Substitutions in a minibinder against 3-deoxy-manno-octulosonate cytidylyltransferase

The target was 3-deoxy-manno-octulosonate cytidylyltransferase.

Target sequence: MSFTVIIPARFASSRLPGKPLAEIAGKPMIQHVFEKAKQSGANRVIVATDNEKVAAVAQGFGAEVCMTSEQHNSGTERLAEVVAKLAMPDDEIIVNIQGDEPLIPPVIVRQVAEI

Starting binder sequence: MRPYKIRPLGIARYPGGIESPAYVVVNKETGKAWLVLFNERTKEVVAQEIPLPNEYKALPDSEWVTVDELPEDVKKAIKKWIRSQ

Here is the predicted structure of the unmutated complex.
């Protein structure tokens, strides 16, 4: 089973700008989510962001980054942009996990892909 | 639908462009948990019973949503699935 995790991470969230960079136990929140996605067994984990600071932090912890438009209002729109920009195959299974879910269980991420 | 609590997980995209919002659904009275996917094309759900992950056992009810807080199409489909349980 091959699947990709995409982690959307906006700087200008509706509640707390910069939230994906807020630290938990000395790591950015988005890094915790990235590590959970890696632990799920995903073949590829991509951080999708509209913000250069978020991109730089993600690149610093080893994530692949895709810059996306800040104009998107839905996860579907942002996911479609990543698929197009990275020319992802039509048969790729993609699981989209929010950048503010540091408690996401890796086993659940994999189960979504395999269901 | 009071005994159920729900945790949105995100959206999965499957071959053929099928998009499915995913949820963990827990019956608070029995402790049973399910991974539930809503098929945006067919408006139906697929559900698989799962052990509740430890990460979720400690979350207060304020970190969960109710069925009535879900988008309308998802709400209708999950309510139908709950009634069939």
């Amino acid at each position: 089973m091959s699947f990709t995790v995409i982690i959307p991470a906006r700087f200008a969230s509706s509640r707390l700008p910069g939230k994906p960079l807020a630290e938990i136990a000395g790591k950015p929140m988005i890094q915790h989510v990235f590590e959970k996605a890696k632990q799920s067994g995903a073949n590829r984990v991509i951080v999708a962001t509209d913000n250069e600071k978020v991109a730089a932090v993600a690149q610093g912890f080893g994530a692949e980054v895709c810059m996306t438009s800040e104009q998107h209002n839905s996860g579907t729109e942002r996911l479609a942009e990543v698929v197009a920009k990275l020319a992802m195959p039509d048969d790729e299974i993609i699981v989209n996990i929010q950048g503010d879910e540091p408690l996401i269980p890796p086993v659940i991420v994999r189960q979504v892909a395999e269901i | 639908m009071r005994p159920y609590k729900i945790r949105p997980l995100g959206i999965a995209r499957y071959p053929g462009g099928i998009e499915s919002p995913a949820y963990v659904v827990v019956n608070k009275e029995t402790g049973k948990a399910w991974l539930v996917l809503f098929n945006e094309r067919t408006k139906e759900v697929v559900a698989q019973e799962i052990p509740l992950p430890n990460e979720y056992k400690a979350l207060p009810d304020s970190e969960w949503v109710t069925v009535d807080e879900l988008p309308e199409d998802v709400k209708k489909a999950i309510k139908k699935w709950i009634r069939s349980q």

All structures and binding outcomes described here were predicted by computation, and none came from an assay.

The first design carried p.Ala12Ser, in the binder's second strand, where alanine only grazed target Ile94, Val95 and Val112. Predicted affinity was higher than at the start, making this the best design so far. Ser12 formed a hydrogen bond to the backbone of target Asn96, and binder Arg7 and Glu63 gained salt bridges to target Asp100 and Lys19. The hydroxyl probably helped by reaching a polar partner while adding little bulk.

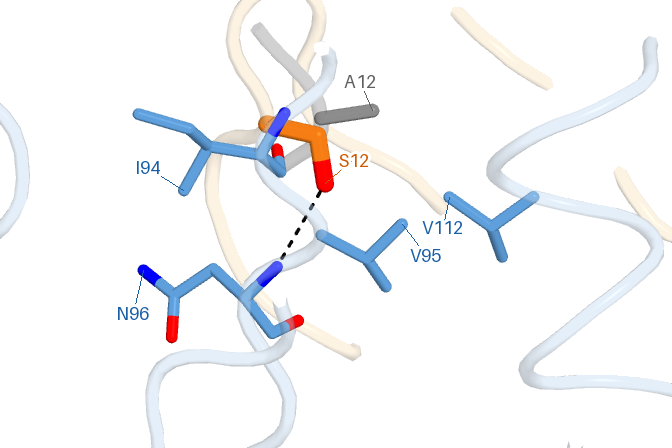
The p.Ala12Ser site with target Ile94, Val95, Asn96 and Val112, showing the old side chain in gray, the new one in orange and target residues in blue. Here and below, any dashes link polar atoms that lie close in one sampled model; only those that persist from model to model count as bonds in the text.

In the binder's fourth strand, p.Leu35His replaced a leucine that rested against target Gln111, Val112 and Ile115. Computed binding went down sharply, and the substitution was dropped. No reliable binding arrangement emerged, so there were no new contacts to interpret. A flat, polar ring was probably a poor replacement for leucine on this largely hydrophobic patch.

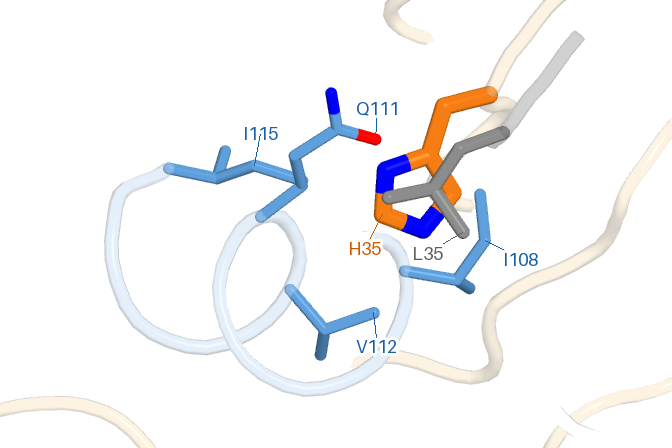
The p.Leu35His site with target Ile108, Gln111, Val112 and Ile115.

The substitution p.Ile11Val shortened a second-strand residue whose backbone was hydrogen-bonded to target Asn96. Predicted affinity was essentially unchanged, so isoleucine stayed. Valine made the same bond, and binder Gln48 came to rest on target Ile115. Both side chains branch at the beta carbon, which may explain why they behaved alike.

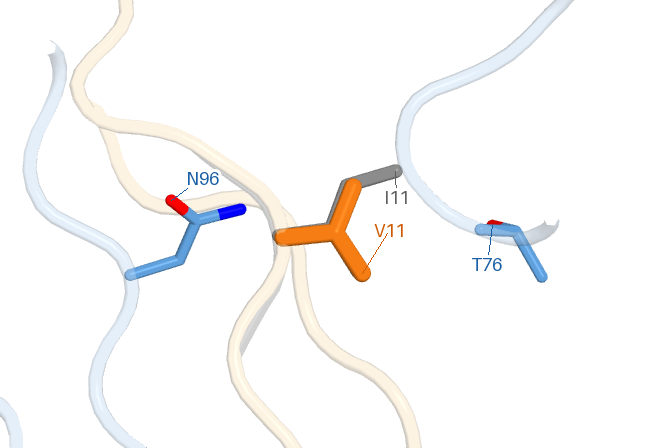
The p.Ile11Val site with target Thr76 and Asn96.

With p.Leu35Phe, an aromatic ring replaced the leucine lying on target Gln111, Val112 and Ile115. Predicted affinity was far lower than for the best design so far, and leucine was kept. The binder shifted, leaving Phe35 against target Ile108 and Val112 but away from Gln111 and Ile115. Together with histidine, this suggested that the patch suited leucine's shape better than a rigid ring, even a hydrophobic one.

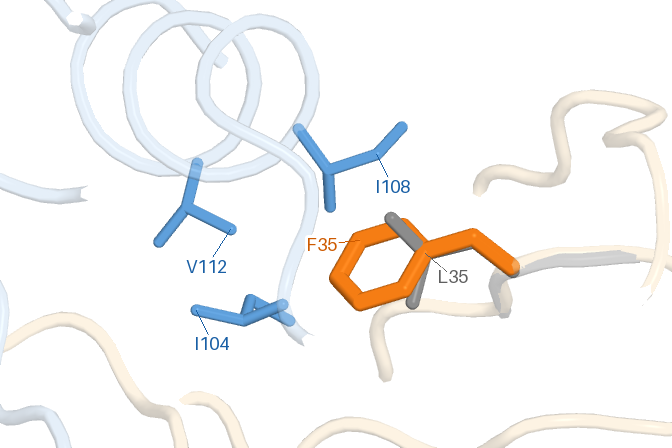
The p.Leu35Phe site with target Ile104, Ile108 and Val112, the old binder superimposed on the new pose.

Next came p.Gln48Arg, at a fifth-strand glutamine that brushed target Gln111 and Ile115. Computed binding hardly moved, and the design was set aside. Arg48 lay against Ile115, while the salt bridges from binder Arg7 and Glu63 to target Asp100 and Lys19 disappeared. These changes may have offset one another, or may each have mattered little.

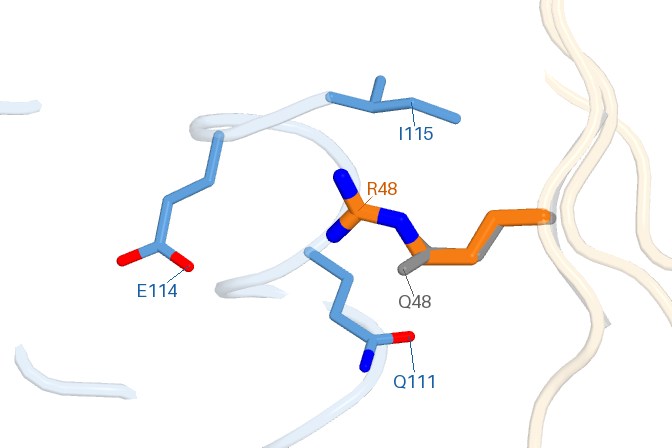
The p.Gln48Arg site with target Gln111, Glu114 and Ile115.

The loop substitution p.Leu9Tyr altered a binder residue that was paired, backbone to backbone, with target Gln98. Computed binding went down steeply, so tyrosine was not adopted. Tyr9 contacted target Glu101 and Ile104 and hydrogen-bonded to their backbones, but the binder moved and the pairing with Gln98 passed to binder Gly10. The ring was probably too large for the loop's existing arrangement.

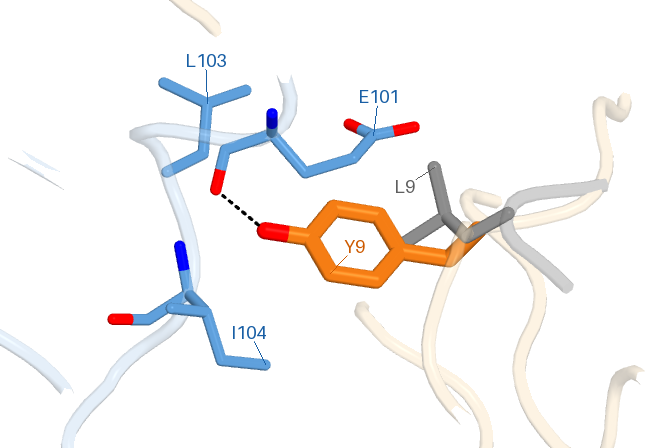
The p.Leu9Tyr site with target Glu101, Leu103 and Ile104, the old binder overlaid on the new pose.

Another design, p.Leu9Trp, replaced the same leucine, with its backbone bond to target Gln98. Predicted affinity was much lower, and Leu9 remained. Tryptophan nestled against target Ile104, Ile108, Val109 and Val112, but its backbone did not pair with Gln98, and binder Arg7 lost its hold on target Asp100 and Glu101. As with tyrosine, accommodating a large ring seemed to cost more than its new contacts returned.

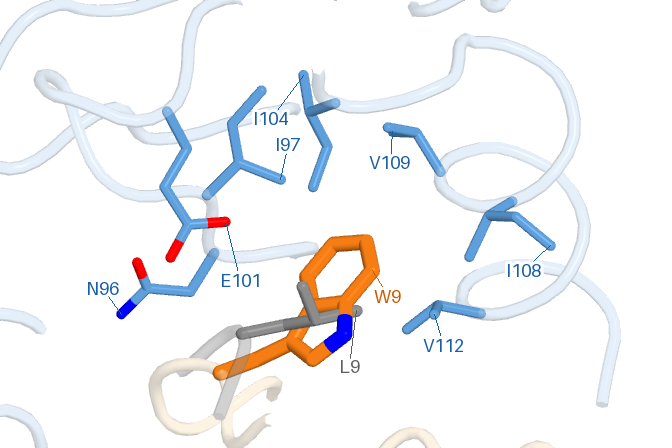
The p.Leu9Trp site with nearby target residues including Ile104, Ile108, Val109 and Val112.

The substitution p.Ile11Ala trimmed to a methyl group the side chain of the binder residue whose backbone bonded to target Asn96. Computed binding went up by a large margin, and this became the best design so far, retaining Ser12. Ala11 only skimmed target Asn96, Ile97 and Ile104, but the binder settled into a new position. Its Gly10 paired with the backbone of target Gln98, and Ser12 bonded to both the backbone and side chain of Asn96. Removing the beta branch, which valine had preserved, probably let the strands fit together better. Binder Arg7 lost contacts with target Asp100 and Glu101, as in the designs with Phe35, Tyr9 and Trp9, so that loss alone was unlikely to explain their results.

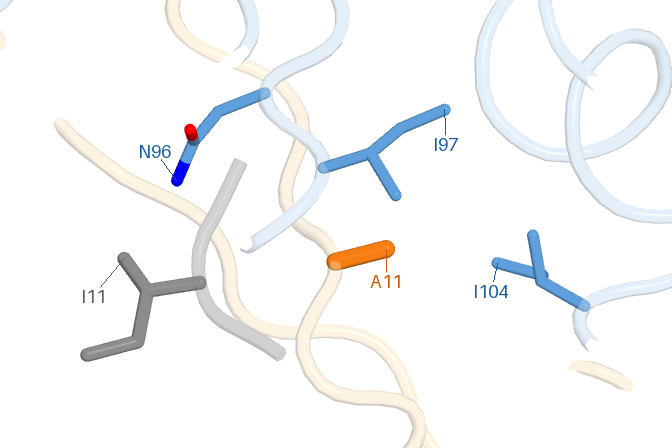
The p.Ile11Ala site with target Asn96, Ile97 and Ile104, the old binder superimposed on the new pose.

In the fifth strand, p.Val46Ile lengthened a binder side chain that touched target Ile115. Predicted affinity stayed about level, and valine was retained. Isoleucine touched the same residue, so its extra carbon apparently found nothing useful to do.

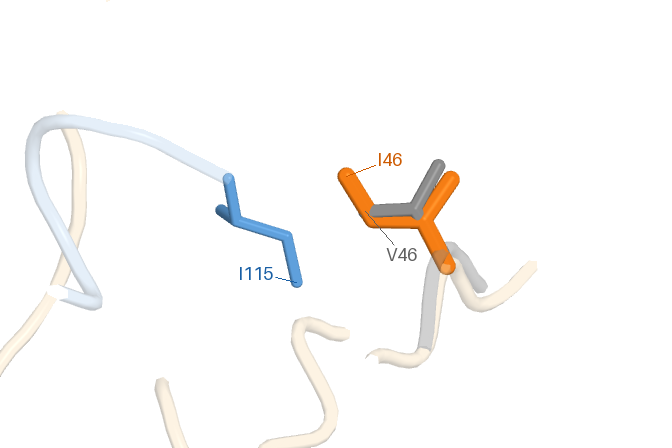
The p.Val46Ile site with target Ile115.

With p.Gly10Pro, a ring was introduced at the loop glycine now paired with the backbone of target Gln98. Computed binding went down, and glycine stayed. Pro10 preserved the pairing and pressed against target Gln98, Glu101 and Ile104, while binder Ile50 reached target Gln111. The contacts did not explain the decline, though proline's restricted backbone may have strained the loop.

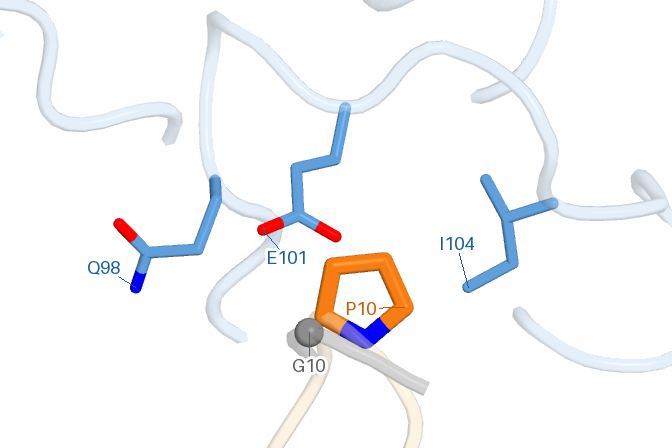
The p.Gly10Pro site with target Gln98, Glu101 and Ile104.

The substitution p.Glu19Asp shortened an acidic side chain in the binder's third strand that hydrogen-bonded to target Thr76 and Asn96. There was no clear change in predicted affinity, and the design was not carried forward. Aspartate still reached Thr76 but no longer Asn96, suggesting that the latter bond contributed little.

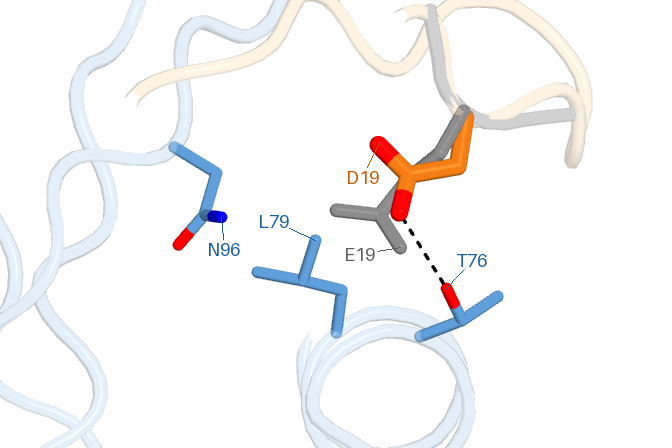
The p.Glu19Asp site with target Thr76, Leu79 and Asn96.

Then p.Ser12Thr added a methyl group to the binder serine that bonded to the backbone and side chain of target Asn96. Predicted affinity was markedly lower, so serine was kept. Thr12 lay against target Val95 and Val112 without the Asn96 bonds. The binder shifted, its Gly10 parting from target Gln98 and its Arg13 pairing with target Ile94. Since alanine had been accommodated and serine preferred, the site seemed to welcome a hydroxyl but not a beta branch.

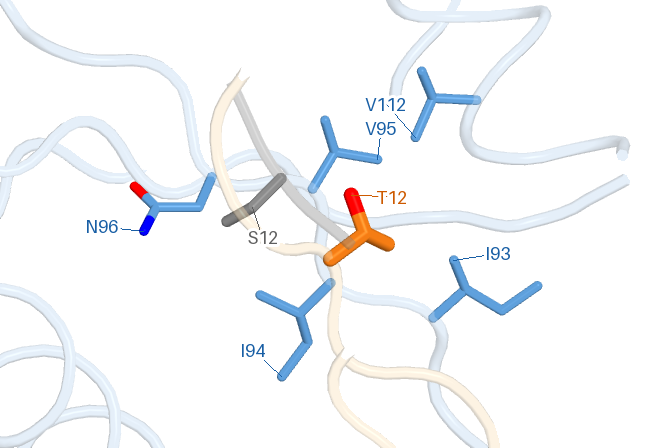
The p.Ser12Thr site with target Ile93, Ile94, Val95, Asn96 and Val112.

Further along the second strand, p.Arg13Pro replaced an arginine that leaned on target Val112 and hydrogen-bonded to the backbone of Ala113. Computed binding went down heavily, and arginine remained. Proline still touched Val112, but the Ala113 bond vanished, as did a bond from binder Ser12 to target Asn96. Proline lacks an amide hydrogen and fits poorly within a strand, so it probably disturbed its neighbors too.

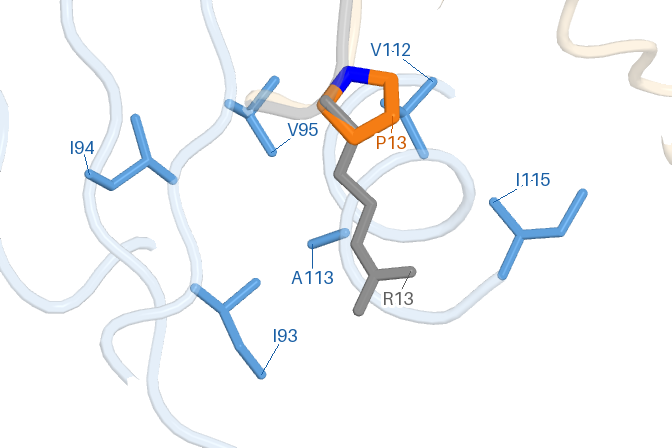
The p.Arg13Pro site with nearby target residues including Ile94, Val95, Val112 and Ala113.

The substitution p.Pro15Val changed a second-strand proline that by then had no consistent contact with the target. Predicted affinity was higher, and Val15 joined Ala11 and Ser12 in the best design so far. Valine sat against target Asp91 and Ile93, and binder Gly16 paired with the backbone of target Asp90, although binder Arg13 and Tyr14 lost bonds to the backbones of target Ala113 and Ala80. Valine favors strand geometry and probably helped extend the pairing.

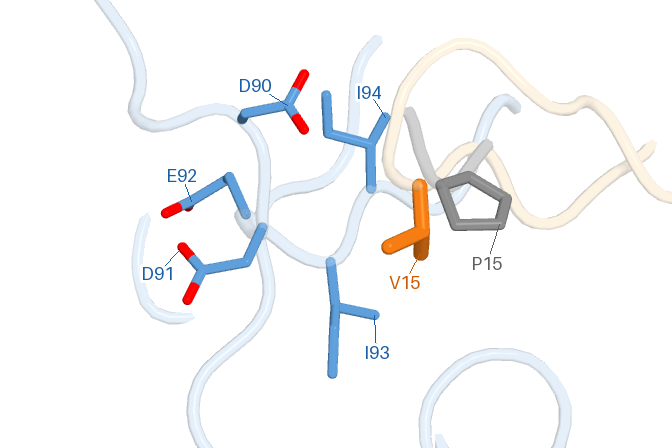
The p.Pro15Val site with target Asp90, Asp91, Glu92, Ile93 and Ile94.

With p.Glu19Met, a nonpolar side chain replaced the binder glutamate bonded to target Thr76 and Asn96. Computed binding held roughly steady, and glutamate stayed. Met19 rested on target Thr76 and Leu79, while binder Ser12 lost a bond to Asn96. Taken with aspartate, this suggested a tolerant position where either polar or hydrophobic contact would serve.

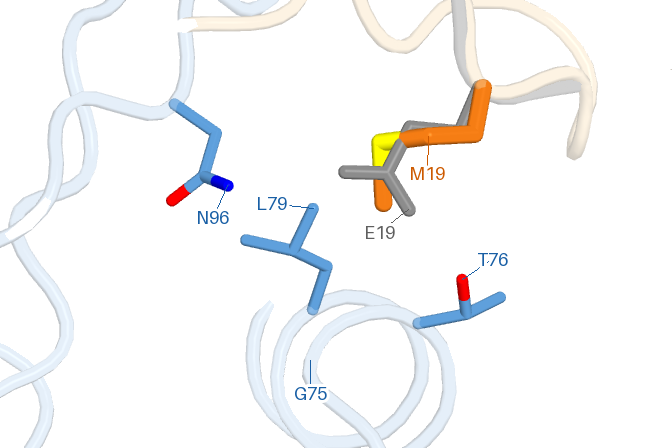
The p.Glu19Met site with target Gly75, Thr76, Leu79 and Asn96.

In the binder's first helix, p.Glu55Pro replaced a glutamate that lay against target Pro105. Predicted affinity was much the same, and the substitution was not kept. Pro55 touched target Pro105 and Ile108, while binder Pro53 lost those contacts and binder Gln48 gained hydrogen bonds to target Gln111. One proline appeared simply to take over the other's role.

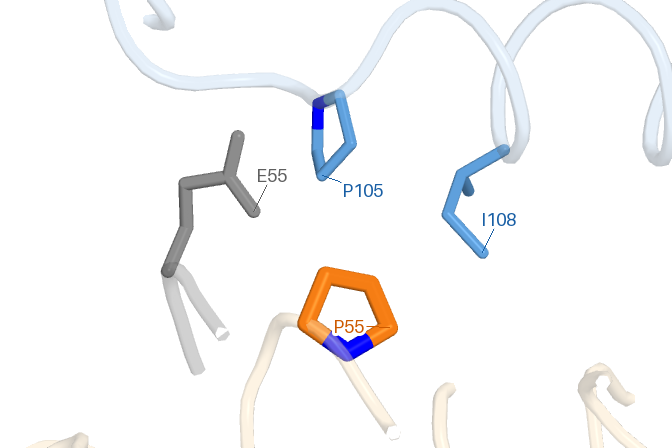
The p.Glu55Pro site with target Pro105 and Ile108, the old binder overlaid on the new pose.

The best design overall was p.Ile11Ala + p.Ala12Ser + p.Pro15Val. Its predicted affinity was far higher than that of the starting binder, and its interface was modelled with confidence.

Final binder sequence: MRPYKIRPLGASRYVGGIESPAYVVVNKETGKAWLVLFNERTKEVVAQEIPLPNEYKALPDSEWVTVDELPEDVKKAIKKWIRSQ

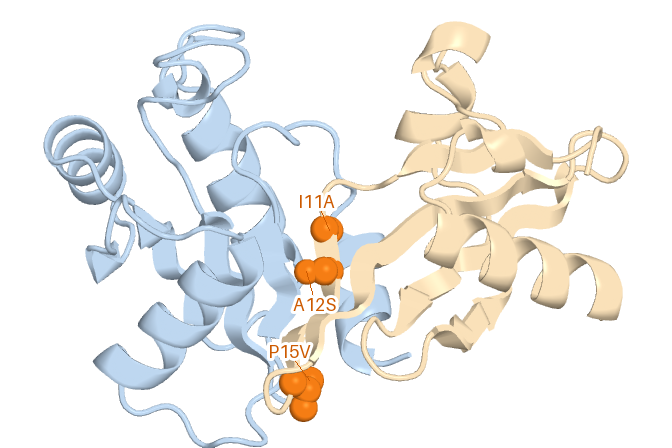
The whole final complex, with the target in pale blue, the binder in pale orange and the side chains that differ from the start as orange spheres.

Above all, the predictions favored a binder strand running closely along the target, with binder Gly10, Ser12, Tyr14 and Gly16 pairing their backbones with target Gln98, Asn96, Ile94 and Asp90, respectively. That arrangement did best with glycine at 10, a tiny side chain at 11, an unbranched hydroxyl at 12 and a strand-forming valine at 15. Binder Arg13 lay on target Val112 and Ala113, Tyr14 on Leu79, Val83 and Ile94, and Arg7 formed a salt bridge with Glu101.

The predictions also favored aliphatic cover for target Val112 and Ile115, supplied by binder Leu35 and Leu37, with Val46 also on Ile115. Binder Pro53, Glu55 and Tyr56 covered target Pro105. Binder positions 19, 46, 48 and 55 accepted the alternatives tried without clear gain. The features to avoid, according to the predictions, were aromatic rings at binder positions 9 and 35, beta branching at 11 and 12, and proline at 10, 13 and 15.